Designing a minibinder for a Pseudomonas DUF6957 domain-containing protein

A phenylalanine stands out at this site on the Pseudomonas DUF6957 domain-containing protein, set on a strand among histidines, a proline and a nearby helix.

Target sequence: MELLRIAEMTSLTGEPTAGATTSSAQAIEEKLSRTTKPHCIVLAWVVVDVQGADHLVPTGSHLLPIVMYSHHVVSHSSGQLAQGETVLTGFATYYDPRGIFETADAIYILLHHGFRKTAHIDTVRAAR

Starting binder, 73 residues: RREKIKRGLEKLKKKYGISDDTFDKLFVLLYAQFKNTSVADSIDTDDDDEKSVKYKEMFETWALVFLSKILNQ

Predicted structure:
Amino acid sequence: MELLRIAEMTSLTGEPTAGATTSSAQAIEEKLSRTTKPHCIVLAWVVVDVQGADHLVPTGSHLLPIVMYSHHVVSHSSGQLAQGETVLTGFATYYDPRGIFETADAIYILLHHGFRKTAHIDTVRAAR
Amino acid sequence: RREKIKRGLEKLKKKYGISDDTFDKLFVLLYAQFKNTSVADSIDTDDDDEKSVKYKEMFETWALVFLSKILNQ
């Protein structure tokens, strides 16, 4: 059922987007290991611009109307997610072309290349 | 570019010894992911420029991730 739940998002038009290299991901992880917030390295990821979410991401909030899903967690600093798990995040508080995708819960290091796609909030909600 | 994705996956089937049943499941997932991306145009070529190498690596990485999920269910 999980693959069917995200199937609509998987089929959306998108383009390749660079994330962190192996070496830059190691550097980011090293810095984040000095902090208490969990961090998570992911592969096979997609950053999704979310349309129709103005009521959930009001102007002036700390949230951005973007989410991320990944088909493969590489590692999670506190073990909350196992290797190989799928993750769909909440809205980001920060996103950076170096491959840093932060939510309230964790910092995701987006390893290698993924995609950037656009989806309506109803599609994102259906995927949860 | 259904045929390009299929031919690209056929190369990986040979490389990793993927069964016919697993190939069919994997193809559904890879087709959905790549059918609407420019990556599909570089998958089954012999070109060795940086873009083509990158896109083939992306395709192989995603194929191995999906393969892992199929085999570990």
């Amino acid at each position: 059922m999980e693959l069917l739940r995200i199937a609509e998002m998987t089929s959306l038009t998108g383009e390749p987007t660079a994330g962190a290299t192996t070496s830059s991901a190691q550097a980011i992880e090293e810095k984040l290991s000095r902090t208490t917030k969990p961090h998570c390295i992911v592969l096979a990821w997609v950053v999704v611009d979310v349309q129709g979410a103005d009521h959930l991401v009001p102007t002036g909030s700390h949230l951005l109307p973007i989410v991320m899903y990944s088909h493969h967690v590489v590692s999670h600093s506190s073990g909350q997610l196992a290797q190989g798990e799928t993750v769909l995040t909440g809205f980001a508080t920060y996103y950076d072309p170096r491959g840093i995708f932060e939510t309230a819960d964790a910092i995701y290091i987006l390893l290698h290349h993924g995609f950037r796609k656009t989806a309506h909030i109803d599609t994102v909600r259906a995927a949860r | 570019r259904r045929e390009k994705i299929k031919r690209g996956l056929e190369k990986l089937k040979k490389k990793y010894g993927i069964s016919d049943d697993t190939f069919d499941k994997l193809f559904v997932l890879l087709y959905a992911q790549f059918k609407n991306t420019s990556v599909a145009d570089s998958i089954d070529t012999d070109d060795d420029d940086e873009k083509s190498v990158k896109y083939k690596e992306m395709f192989e990485t995603w194929a191995l991730v999906f393969l892992s999920k199929i085999l570990n269910q």

That phenylalanine is target F115, and the binder meets the site mainly through helices 2 and 4. All structures and binding outcomes here are computed, not measured. Each round alters the working design, the best so far. Residues belong to the binder unless marked as the target's.

1. Problem: K35 in helix 2 grazes target S11. What does K35G do? Solution: It is predicted to strengthen binding and is kept. G35 has no stable contact, while the Q33 backbone gains a hydrogen bond to target K117. Some packing is lost elsewhere, so the benefit may reflect an indirect rearrangement.

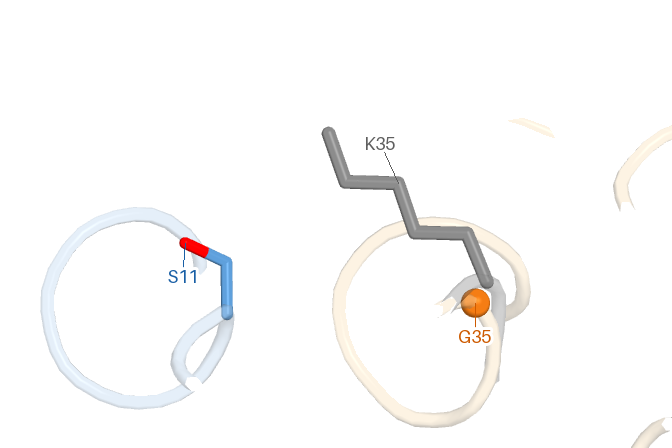
K35G near target S11, with the old side chain gray, the new orange and target residues blue. Dashes in these pictures mark polar contacts in a single prediction; only those that persist from model to model count as bonds in the text.

2. Problem: S38 in helix 3 brushes target P16. How does S38P fare? Solution: Predicted binding is about unchanged, and S38 stays. The proline rests against target P16, but losing the Q33 backbone bond to target K117 may offset that gain.

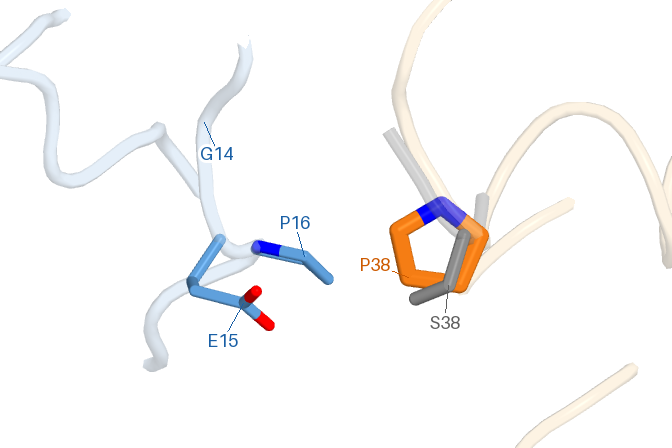
S38P beside target G14, E15 and P16.

3. Problem: A32 in helix 2 skims the target helix. In helix 4, M58 covers target H113 to F115, and K69 hydrogen-bonds to target T86 and the backbone of target H71 and G84. What follows from A32H+M58N+K69S? Solution: A much weaker binder is expected, with no reliable placement on the target. Shorter side chains at 58 and 69 plausibly sacrifice packing and hydrogen bonds, but no substitution is isolated.

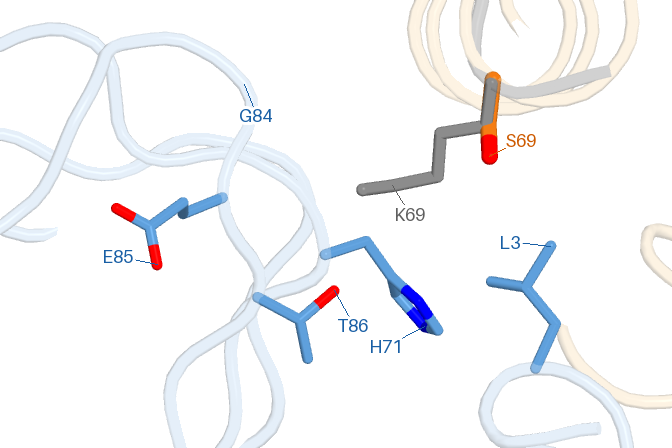
K69S overlaid on the earlier pose, near target H71, G84 and T86.

4. Problem: F66 in helix 4 lies against target H71. What happens with F66S? Solution: It is predicted to weaken binding greatly. Serine makes no lasting contact, probably because it is too small to reach the histidine ring.

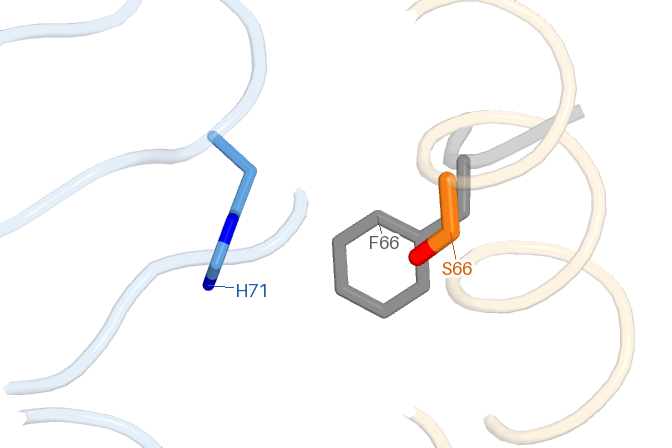
F66S beside target H71.

5. Problem: L71 in helix 4 has no consistent target contact. Does L71K matter? Solution: It is predicted to strengthen binding greatly and joins the working design. K71 also stays off the target. Elsewhere, L29 now meets target I6 and Q33 meets target T10 and F115, while other contacts lapse. Lysine may suit an exposed position better, but the contacts offer no direct explanation.

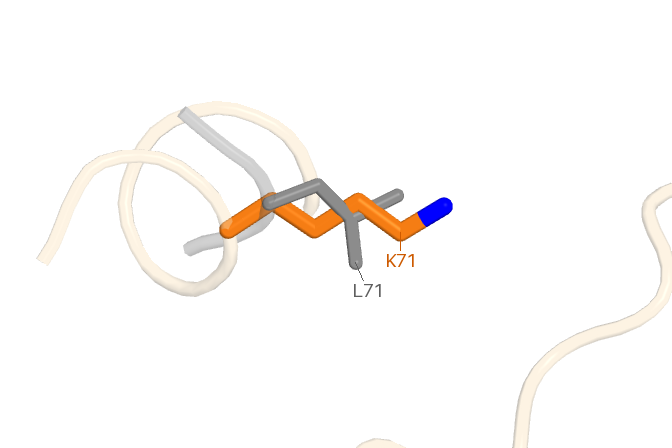
L71K, with no target residue close enough to draw.

6. Problem: K54 in helix 4 leans on target H113. What is the effect of K54A? Solution: Expected binding is much the same, and K54 stays. Alanine hardly reaches the histidine, suggesting that this contact contributes little.

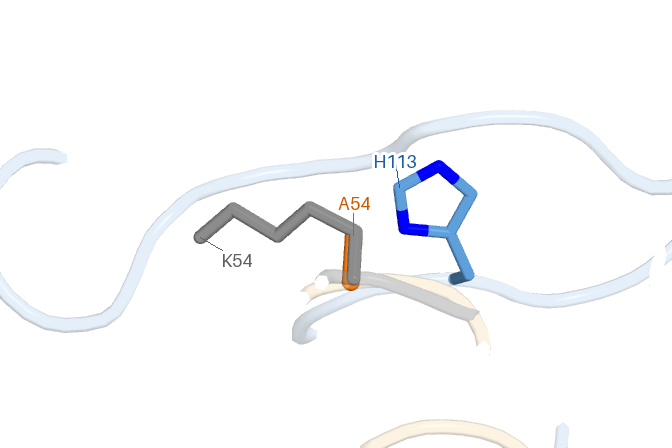
K54A beside target H113.

7. Problem: L29 in helix 2 touches target I6. In helix 4, E57 grazes target H112, and V65 nestles against target A44, H71 and H72. How does L29V+E57D+V65R compare? Solution: It is expected to be a far weaker binder. V29 meets target L3 instead, D57 loses contact, and R65 only skims target L43 and H72. Arginine may be too long and polar for valine's niche, though any of the three could contribute.

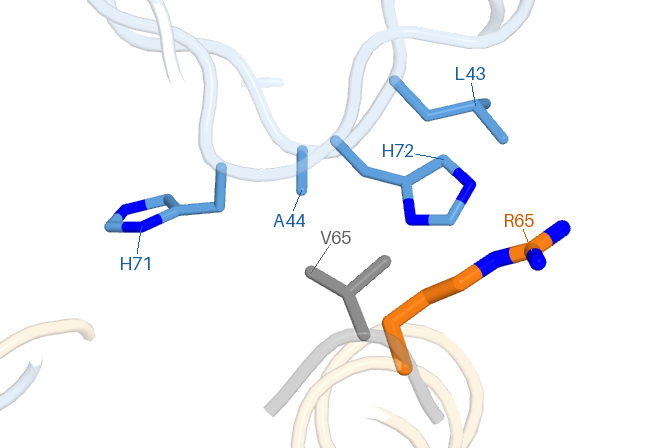
V65R among target L43, A44, H71 and H72.

8. Problem: F34 in helix 2 rests on target F115. What does F34V bring? Solution: It is predicted to weaken binding sharply. Valine still touches target F115, but W62 loses its hydrogen bond to the target H113 backbone. The larger ring may help support the neighbouring interface.

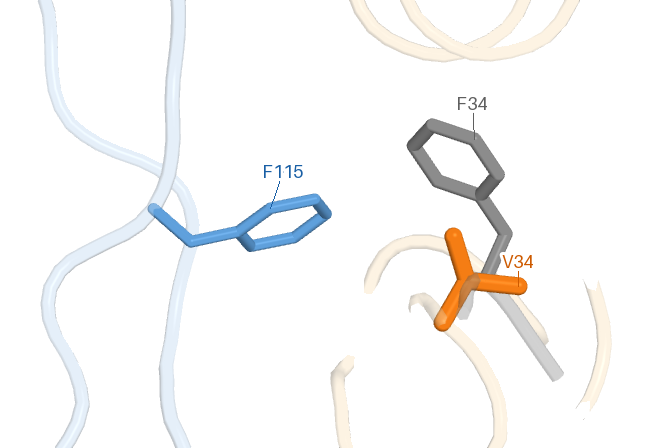
F34V beside target F115.

9. Problem: W62 in helix 4 contacts target A44, W45, H71, G114 and F115 and hydrogen-bonds to the target H113 backbone. How does W62Y perform? Solution: A much weaker binder is expected. Tyrosine bonds to the target W45 backbone instead and no longer packs against target W45 or G114. Its single ring probably fills this space less well.

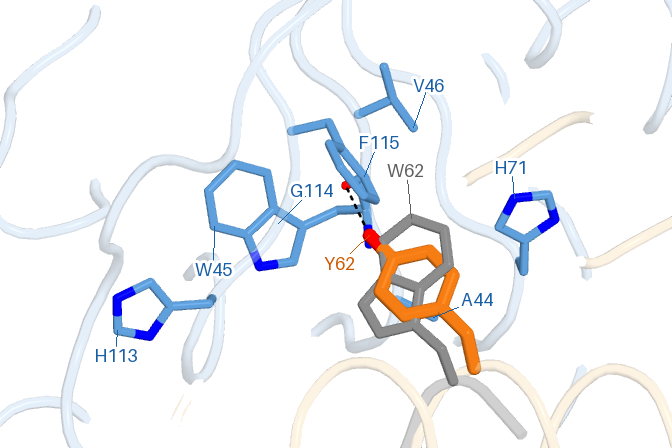
W62Y among target A44, W45, H71, H113 and F115.

10. Problem: L29 touches target I6, E57 brushes target H112, and K69 now has a salt bridge to target E2 besides its hydrogen bonds. What comes of L29R+E57A+K69T? Solution: The combination is predicted to weaken binding. The binder shifts, R29 and A57 hold no contact, and T69 just reaches target H71. Losing lysine's polar network is a likely cause, though not separable from the other substitutions.

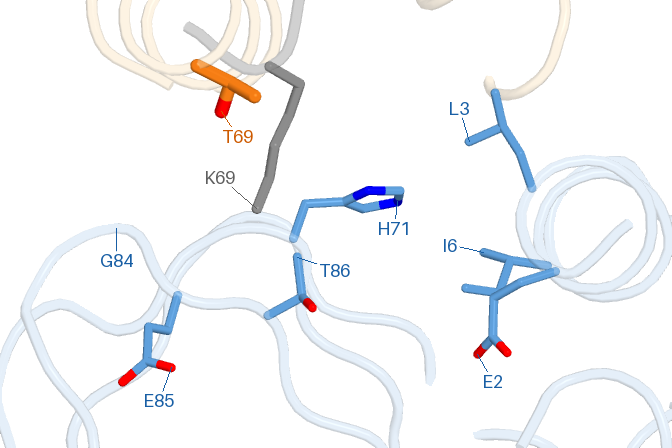
K69T near target E2, H71, G84 and T86.

11. Problem: F66 now lies against target I6, T10 and H71. What does F66H do? Solution: It is predicted to weaken binding severely. Histidine retains only the contact with target H71. Together with F66S, this suggests that the position needs nonpolar bulk, and that a ring alone is insufficient.

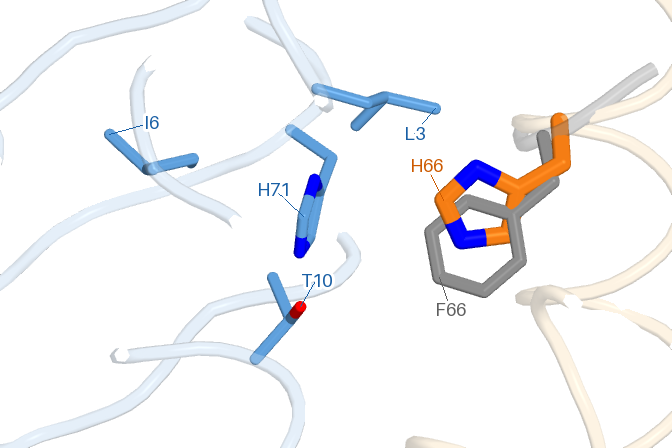
F66H near target I6, T10 and H71.

12. Problem: Q33 in helix 2 contacts target T10 and F115 and hydrogen-bonds to target K117. Loop residue T37 touches target F115, and K69 holds its polar network. How does Q33H+T37W+K69F fare? Solution: It is expected to be a far weaker binder, and its pose is too uncertain to read contacts from. Phenylalanine cannot make lysine's polar bonds, which may explain part of the loss.

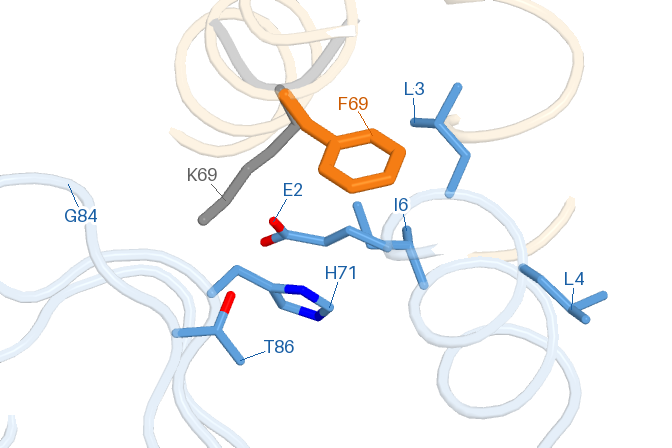
K69F overlaid on the earlier pose, near target E2, H71, G84 and T86.

13. Problem: T22 and G35 in helix 2 and S38 in helix 3 all lack stable target contacts. What results from T22V+G35K+S38P? Solution: A stronger binder is expected, and all three are kept, restoring the original K35. V22 and K35 stay off the target, while P38 and T37 settle against target P16. That packing may help, but S38P alone is neutral in round 2, so the credit remains unassigned.

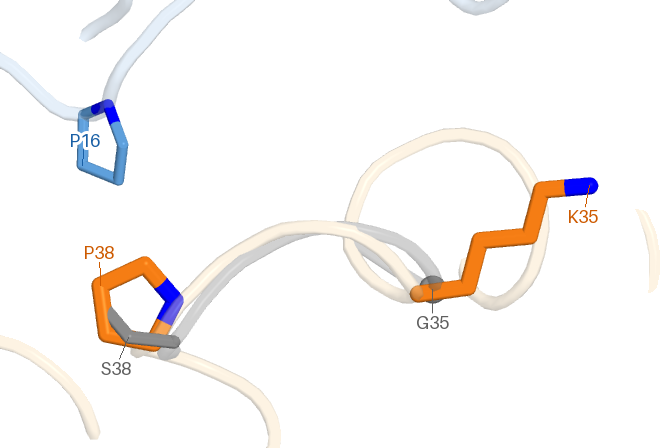
S38P and G35K, with target P16.

14. Problem: A32 lightly touches target T10. What does A32L change? Solution: Predicted binding holds about level, and A32 stays. Leucine makes the same marginal contact, so its extra bulk apparently adds no useful packing.

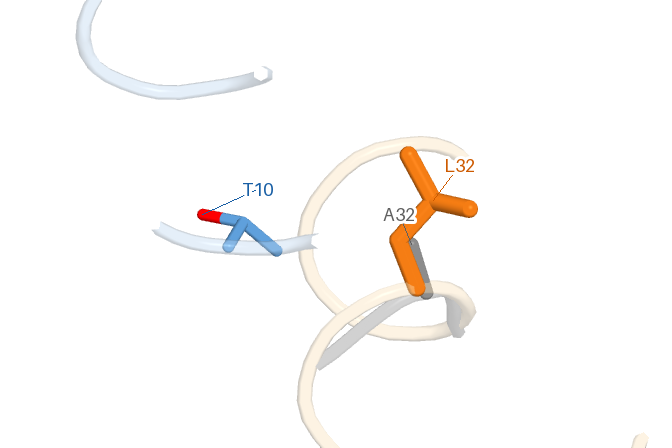
A32L beside target T10.

15. Problem: I70 in helix 4 grazes target L3. What happens with I70F? Solution: It is predicted to weaken binding greatly. The ring sits against target L3, but K69 loses its hydrogen bond to target T86. Added bulk may disturb the neighbouring lysine.

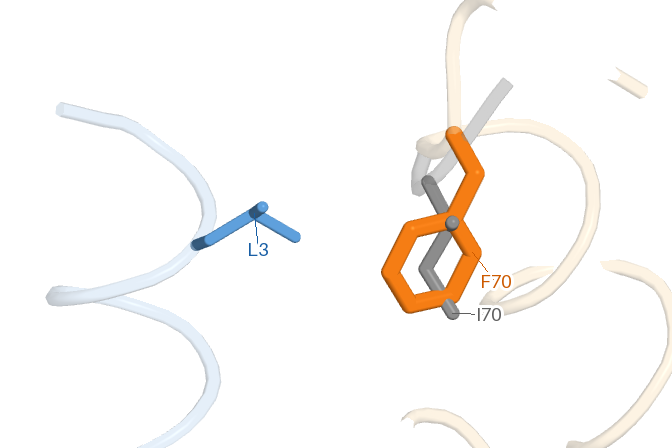
I70F beside target L3.

16. Problem: W62 still spans target A44, W45, H71, G114 and F115 and bonds to the target H113 backbone. How does W62F compare? Solution: It is expected to be a much weaker binder. Phenylalanine keeps only target A44, H71 and F115, and its ring cannot donate that hydrogen bond. As with W62Y, tryptophan's breadth and well-placed NH seem hard to replace.

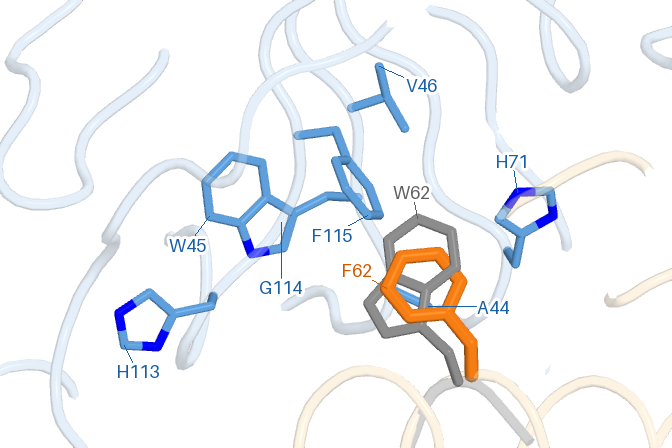
W62F among target A44, W45, H71, H113 and F115.

The best design comes from round 13 and carries T22V+S38P+L71K. It is expected to be a far stronger binder than the start, with a confidently modelled interface.

Final sequence: RREKIKRGLEKLKKKYGISDDVFDKLFVLLYAQFKNTPVADSIDTDDDDEKSVKYKEMFETWALVFLSKIKNQ

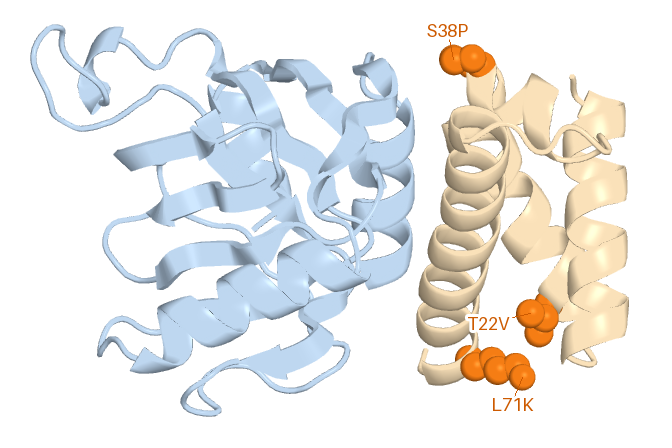
The final complex, with the target pale blue, the binder pale orange and side chains that differ from the start as orange spheres.

The predictions favor an aromatic core on the binder: tryptophan at 62 to reach target W45 and F115 and bond to the target H113 backbone, phenylalanine at 34 against target F115, and phenylalanine at 66 against target I6, T10 and H71. Combined substitutions suggest, less firmly, keeping nonpolar L29, M58 and V65, along with lysine at 69 for polar bonds to target E2, H71, G84 and T86.

Away from the contact surface, lysine is favored over leucine at binder position 71, while A32L and K54A make little predicted difference. The models argue against smaller or more polar replacements for the core aromatics, and against phenylalanine at 70, where a new contact comes with much weaker predicted binding.